Biochemist: How does the starting nanobody sit on its target, a Rha family transcriptional regulator?

Target: MTKQRQPQKARLIRLIKIAQRELGMDDETYRAILMKTGNKDSSTKLTVSELERVLEHMKKCGFKVVPKSKKIGKMTMANDEQSKMIRGLWLELHRLGAVKNPSEYSLSRYVKRITGNDLLQWTTSEQKSKTIETLKKWLDRVNRERKND

Nanobody binder: QVQLVESGGGLVQAGGSLRLSCAASERIDSFDGLGWFRQAPGKEREFVAAINRADDSLDYADSVKGRFTISRDNNKNTISLQMNSLKPEDTAVYYCAAEDEPGFATRARYYDHWGQGTQVTVSS

In silico complex, binder last:
């Protein structure tokens, strides 16, 4: 994994805070979840993996992520190193003609098919790695066939 | 083993319409590319229309744009080609095809599964 995971961490913390407000969860309950998940009293001290588990808990409590284009356009897009690589591979496939629609929305639908998550920002590092490998295999297929033409 | 079966071909007068259908033995939303190709006597197989599910896009050969429409119906598990304003040049055997993994939706070599074809004949 890369050192660029810090921006992904900040987005997870914001989303967990949004979830706390929408669920009406008091601070005592929230800190108990943090302590149970990562033995820390602050979300900033948790790892990315621990924050992902906290978010999954919030979803089990009824927190719903609404996938809308306004939300995608309003929220800071994932800018960690893996997300940048995913976008780069997507745009390269577009340059080669294999992807006709290069938009962030189109990419998010493709990522949803691979990972089940509506937004790239919600995907785990493991899910991003799977997406990268899938896109690399796609690019390899396109490049090999272009050589044969 | 994936099977694709085309239907709806036949003889039609120029200017007429036909609707081709393709039934799949597996769920069509498990494929990344869904397409129609055609081959006239003495010519190479050529691209007609495709759905690329990876980027949610449609593609058409220039010769059929505005006249043909590709679609899919997940409930009936079929892929269709609506052919309007038919011309004698559209006379060919039409093939339905499916792509297991993303590749190049407009190129036949990336397609893994093929139907046996249905004849379309357009008379003047």
């Amino acid at each position: 994994m890369t050192k660029q995971r810090q921006p992904q961490k900040a987005r997870l913390i914001r989303l967990i805070k949004i979830a706390q407000r929408e669920l009406g969860m008091d601070d005592e309950t929230y800190r108990a979840i943090l302590m149970k998940t990562g033995n820390k009293d602050s979300s900033t001290k948790l790892t990315v993996s621990e924050l992902e588990r906290v978010l999954e808990h919030m979803k089990k409590c009824g927190f719903k992520v609404v996938p809308k284009s306004k939300k995608i356009g309003k929220m800071t897009m994932a800018n960690d190193e893996q997300s940048k690589m995913i976008r780069g591979l997507w745009l390269e496939l577009h340059r080669l003609g294999a992807v006709k629609n290069p938009s962030e929305y189109s990419l998010s639908r493709y990522v949803k098919r691979i990972t089940g998550n509506d937004l790239l920002q919600w995907t785990t590092s493991e899910q991003k790695s799977k997406t990268i490998e899938t896109l690399k295999k796609w690019l390899d297929r396109v490049n090999r066939e272009r050589k044969n033409d | 083993q994936v099977q694709l079966v085309e239907s709806g071909g036949g003889l039609v007068q120029a200017g007429g319409s036909l609707r081709l259908s393709c039934a799949a033995s597996e769920r069509i939303d498990s494929f990344d590319g869904l397409g129609w190709f055609r081959q006239a006597p003495g010519k190479e197989r050529e691209f007609v229309a495709a759905i690329n599910r990876a980027d949610d896009s449609l593609d058409y050969a220039d010769s059929v744009k505005g006249r043909f429409t590709i679609s899919r119906d997940n409930n009936k598990n079929t892929i269709s080609l609506q052919m309007n304003s038919l011309k004698p040049e559209d006379t060919a055997v039409y093939y339905c095809a499916a792509e297991d993994e993303p590749g190049f939706a407009t190129r036949a070599r990336y397609y893994d599964h093929w139907g046996q074809g249905t004849q379309v004949t357009v008379s003047s």

Structural biologist: All structures and outcomes here are computed rather than measured. Numbering runs sequentially along each chain. Aspartates in the binder's CDR1 and CDR2 pair with target Lys100, Arg109 and Arg113, while CDR3 lies along the target helix bearing Trp138, Arg141, Val142 and Glu145.

Biochemist: What does the binder substitution Phe104→Ile do?

Structural biologist: Phe104, in CDR3, rests against target Leu96, Gly97, Ala98 and Val142. The mutant is predicted to bind better and becomes the incumbent, the design to beat. Isoleucine keeps all those partners except Leu96, and binder Asp112 gains a salt bridge to target Arg141. A smaller hydrophobic group may fit this patch more comfortably.

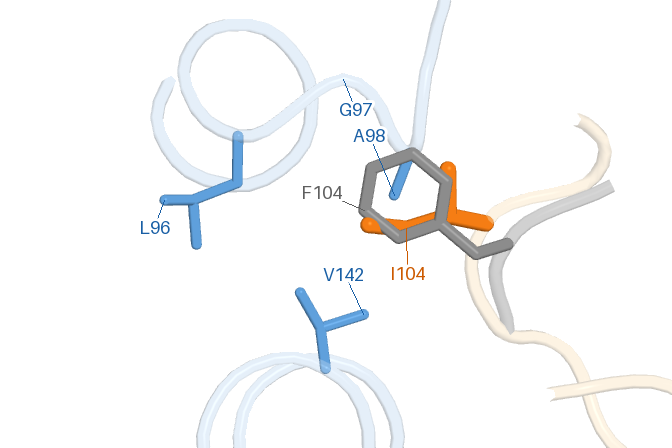
Phe104→Ile by target Leu96, Gly97, Ala98 and Val142, with the old side chain gray, the new orange and target residues blue. The close-ups each come from a single predicted structure, whose polar contacts are dashed; the discussion ignores those that don't recur across predictions.

Biochemist: And Ser57→Tyr + Pro102→Arg + Ile104→Phe + Arg109→Phe?

Structural biologist: On the target, the serine touches Lys100, the proline Trp138 and Arg141, the isoleucine the Val142 patch, and the arginine Glu145. Computed binding drops sharply. No reliable pose emerges, so the cause is unclear.

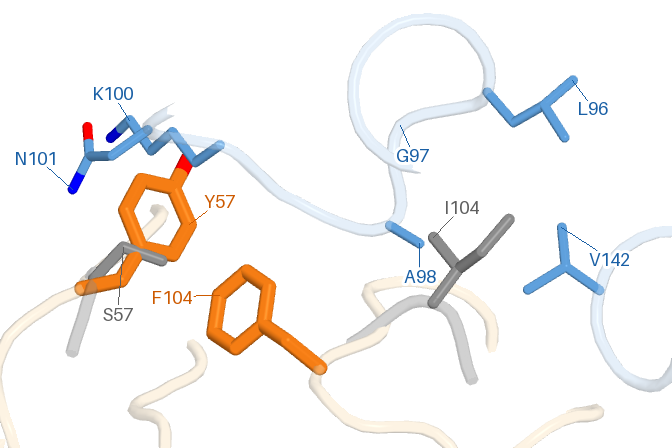
Ile104→Phe and Ser57→Tyr, with target Ala98, Lys100 and Val142.

Biochemist: What about Ala54→Phe + Glu101→Tyr + Pro102→Leu + Asp112→Glu?

Structural biologist: Ala54, in CDR2, sits against target Tyr110 and Trp138, and the other three all contact target Arg141. This mutant is predicted to bind far worse and cannot be placed with confidence. Larger side chains might crowd target Trp138.

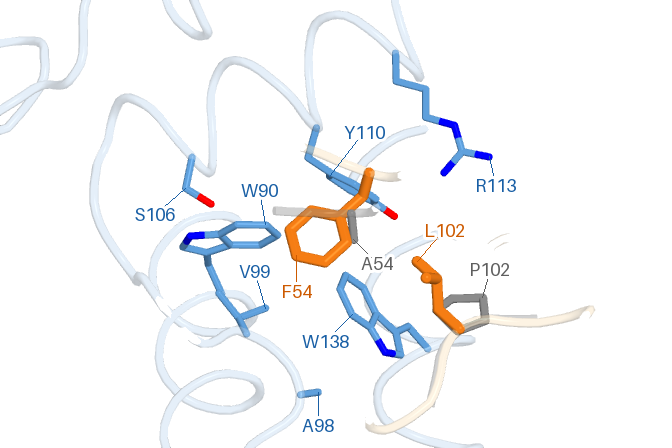
Ala54→Phe and Pro102→Leu, with target Tyr110, Arg113 and Trp138.

Biochemist: Ala54→Met alone?

Structural biologist: The alanine touches those same two aromatic rings. Computed binding is about unchanged, so the incumbent stays. Methionine also reaches target Arg113, as does binder Arg53, but the added packing brings no evident benefit.

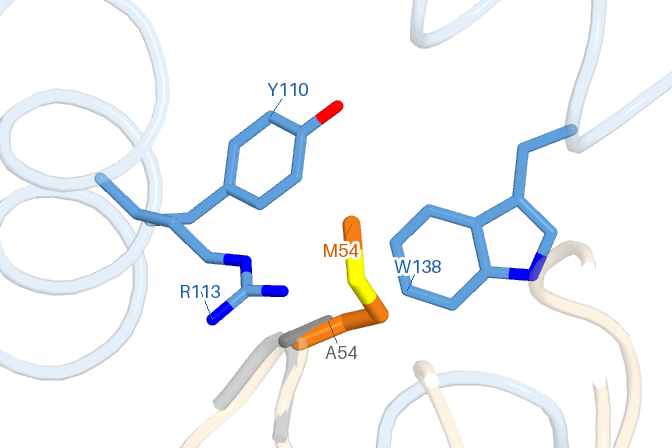
Ala54→Met beside target Tyr110, Arg113 and Trp138.

Biochemist: How about Glu101→Arg + Gly103→Met?

Structural biologist: In CDR3, Glu101 leans on target Arg141, and the Gly103 backbone hydrogen-bonds to target Trp138. Computed binding goes down. Methionine keeps that bond and meets target Arg141 and Glu145, while Arg101 puts positive charge beside target Arg141. Binder Tyr110 loses hydrogen bonds to that helix, and binder Asp59 its salt bridge to target Lys100, which may outweigh the new packing.

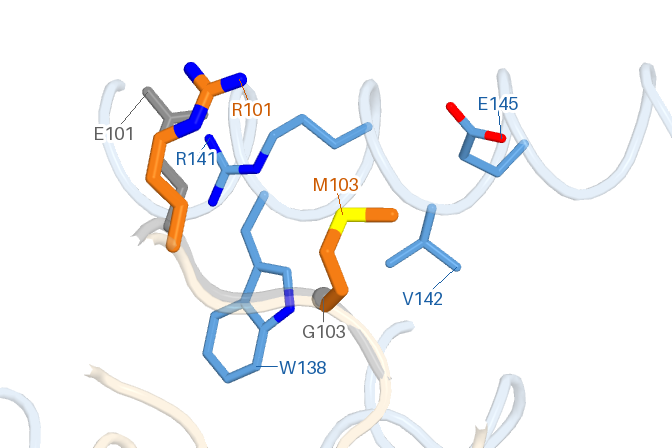
Glu101→Arg + Gly103→Met by target Trp138, Arg141 and Glu145.

Biochemist: And Arg53→Leu + Gly103→Met?

Structural biologist: Arg53, in CDR2, lies near the like charge of target Arg113, and Gly103 bonds to target Trp138. The pair is predicted to bind worse. The Leu53 backbone hydrogen-bonds to target Arg113, and methionine packs as before. Binder Asp55 gains a bond to target Ser106, but links to target Lys100 and Arg141 are lost, perhaps because the loops shift to accommodate methionine.

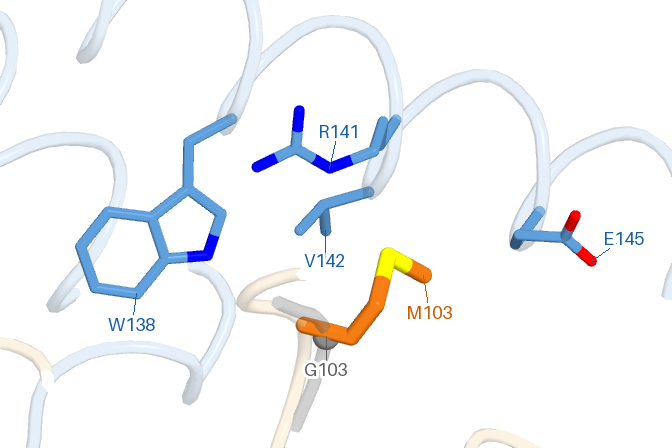
Gly103→Met with target Trp138, Arg141, Val142 and Glu145.

Biochemist: What of Arg53→Leu + Ala54→Met?

Structural biologist: The arginine faces target Arg113, and the alanine target Tyr110 and Trp138. Computed binding goes up, and both substitutions join Ile104 in the incumbent. Met54 lies against all three target residues and forms a backbone hydrogen bond with target Tyr110. The backbones of binder Leu53 and Phe31 bond to target Arg113, though some contacts with target Lys100 go. Since Met54 alone makes little difference, relieving charge repulsion probably helps this loop settle.

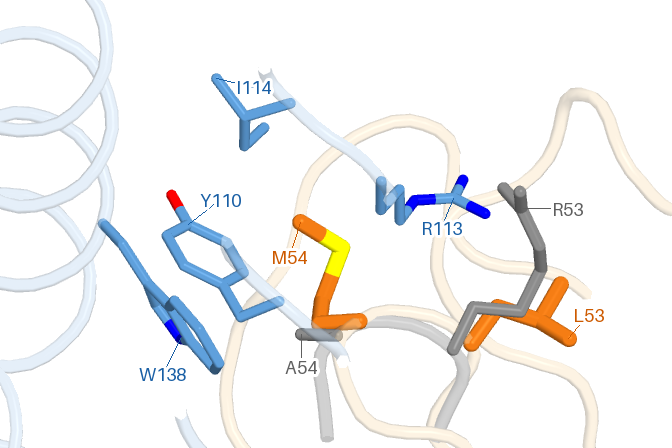
Arg53→Leu + Ala54→Met by target Tyr110, Arg113 and Trp138.

Biochemist: Met54→Pro + Ser57→Asp?

Structural biologist: Met54 has the contacts just described, while Ser57 only grazes target Lys64 and Lys100. Predicted binding is far worse, with no dependable pose. Proline lacks both methionine's reach and a backbone NH, which could matter, but the aspartate may contribute too.

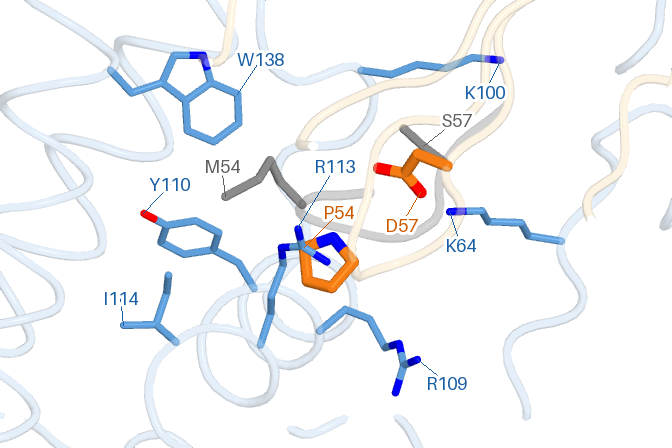
Met54→Pro + Ser57→Asp, with target Lys64, Lys100, Tyr110 and Trp138.

Biochemist: What about Asp56→Glu + Ser57→Gly + Arg109→Tyr + Tyr110→His?

Structural biologist: Binder Asp56 pairs with target Arg109, and the serine makes little contact. The binder's own Arg109 engages target Glu145, Asn148 and Asp149, and its Tyr110 rests on target Arg141 and Glu145. Computed binding falls steeply. The pose is uncertain, but lost salt bridges are a plausible cause.

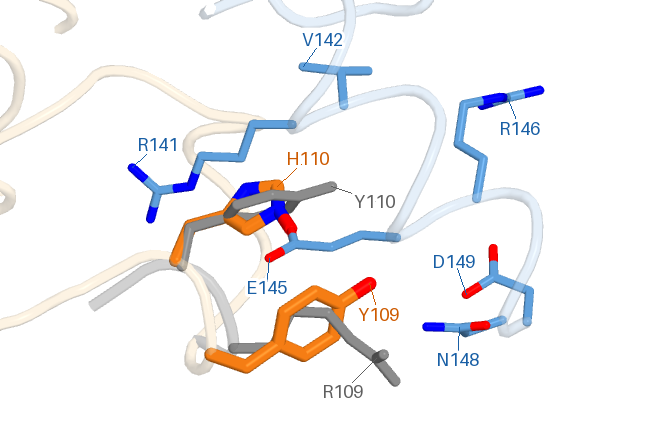
Arg109→Tyr and Tyr110→His, with target Arg141, Glu145 and Asp149.

Biochemist: And Leu58→Ser + Gly103→Met?

Structural biologist: Both hydrogen-bond through their backbones, Leu58 to target Lys100 and Gly103 to target Trp138. The mutant is predicted to bind much worse. It has no trustworthy placement, so contacts cannot explain why.

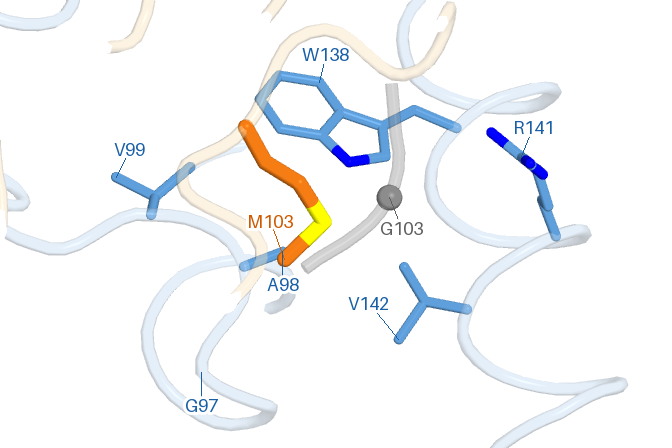
Gly103→Met with target Ala98, Trp138 and Arg141.

Biochemist: Asp29→His + Asp32→Gly + Leu53→Ile + Asp112→Asn?

Structural biologist: The first three meet target Arg113, through a glancing touch, a salt bridge and a backbone bond respectively. Asp112 now just brushes target Arg141. Computed binding goes far down, leaving no convincing pose. Removing acids near these arginines may be costly.

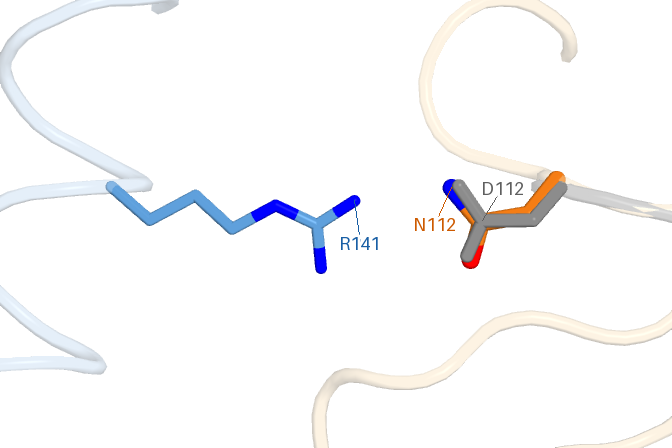
Asp112→Asn beside target Arg141.

Biochemist: How does Ser57→Lys + Pro102→Arg + Arg109→Ser + Asp112→Leu fare?

Structural biologist: The serine and aspartate are peripheral, but the proline sits on target Trp138 and the arginine pairs with target Glu145 and Asp149. Predicted binding is much weaker, and the pose unresolved. Losing those two anchors could explain it, though neither change is isolated.

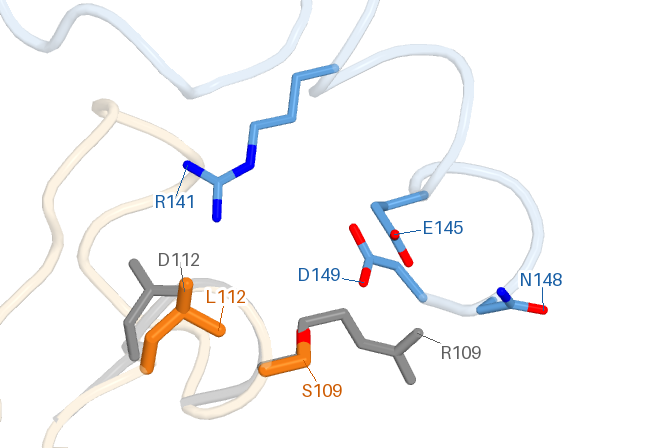
Arg109→Ser and Asp112→Leu, with target Arg141, Glu145 and Asp149.

Biochemist: What does Glu101→Arg + Gly103→Met do on this incumbent?

Structural biologist: Glu101 touches and backbone-bonds to target Arg141, and Gly103 bonds to target Trp138. Computed binding holds roughly level, so the pair is not kept. Both new side chains contact target Arg141, and methionine reaches target Glu145. Binder Arg109 lets go of target Asn148, and binder Tyr110 loses its bond to target Arg141, so gains and losses may cancel.

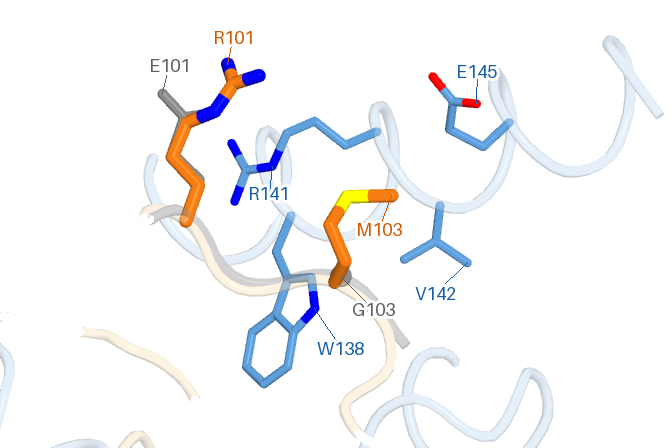
Glu101→Arg + Gly103→Met near target Trp138, Arg141 and Glu145.

Biochemist: And Gly103→Met by itself?

Structural biologist: Glycine offers just its backbone bond to target Trp138. This mutant is predicted to bind far worse. Methionine keeps the bond and covers target Arg141, Val142 and Glu145, but binder Glu101 loses its bond to target Arg141, and binder Arg109 its hold on target Asn148. Bulk here may strain the loop unless its neighbours also change.

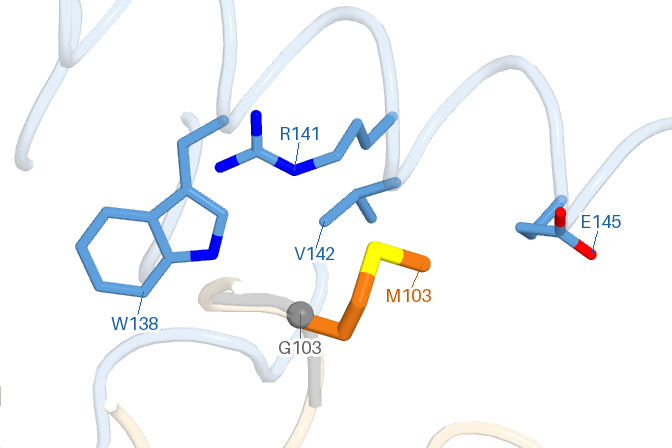
Gly103→Met among target Trp138, Arg141, Val142 and Glu145.

Biochemist: What about Glu99→Leu + Glu101→Arg + Gly103→Met + Ala105→Val?

Structural biologist: Glu99 and Ala105, also in CDR3, have no consistent target contact, while Glu101 and Gly103 meet target Arg141 and Trp138. Computed binding rises, making this the incumbent. Met103 covers target Arg141, Val142 and Glu145, and Arg101 lies against target Arg141 despite their like charges. Binder Tyr110 and Asp56 gain hydrogen bonds to target Asp149 and Lys64 respectively. The middle two substitutions alone leave predicted binding level, so Leu99, Val105 or both seem to help indirectly, perhaps by shaping the loop.

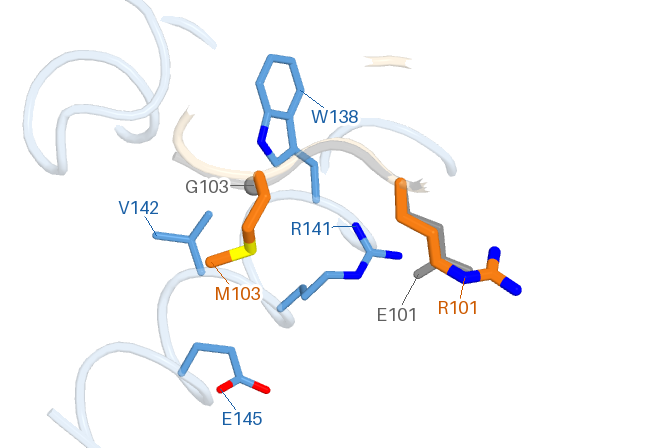
Glu101→Arg and Gly103→Met, with target Trp138, Arg141, Val142 and Glu145.

Biochemist: Which design comes out best overall?

Structural biologist: That one, carrying Arg53→Leu + Ala54→Met + Glu99→Leu + Glu101→Arg + Gly103→Met + Phe104→Ile + Ala105→Val. It is predicted to bind far better than the start, with a confidently modelled interface.

Its sequence: QVQLVESGGGLVQAGGSLRLSCAASERIDSFDGLGWFRQAPGKEREFVAAINLMDDSLDYADSVKGRFTISRDNNKNTISLQMNSLKPEDTAVYYCAALDRPMIVTRARYYDHWGQGTQVTVSS

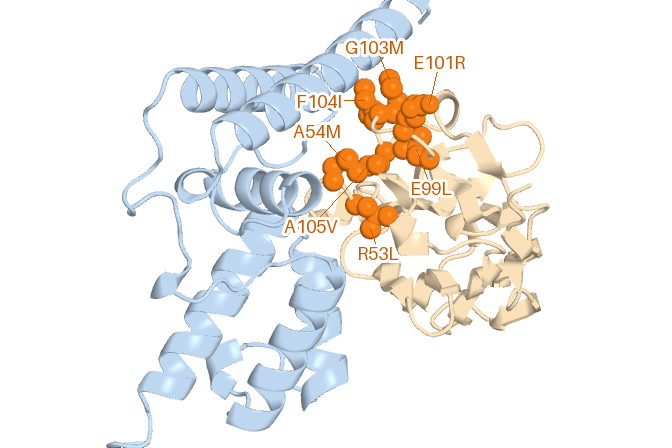
The final complex, with the target pale blue, the binder pale orange and side chains that differ from the start as orange spheres.

Biochemist: So what does this target want from a binder?

Structural biologist: The predictions favor hydrophobic packing flanked by salt bridges. In CDR2, that means Leu53 together with Met54, the latter against target Tyr110, Arg113 and Trp138. In CDR3, it means Pro102 on target Trp138 and a compact Ile104 by target Ala98 and Val142. Around these, binder Asp32 and Asp56 pair with target Arg113 and Arg109, while binder Arg107 and Arg109 meet the target's acidic Glu145 and Asp149 patch.

They disfavor Met103 on its own, which features in an improvement only alongside Leu99, Arg101 and Val105. Every mutant replacing binder Ser57, Pro102 or Arg109 is predicted to bind far worse, but each carries other substitutions, so caution at those positions is provisional.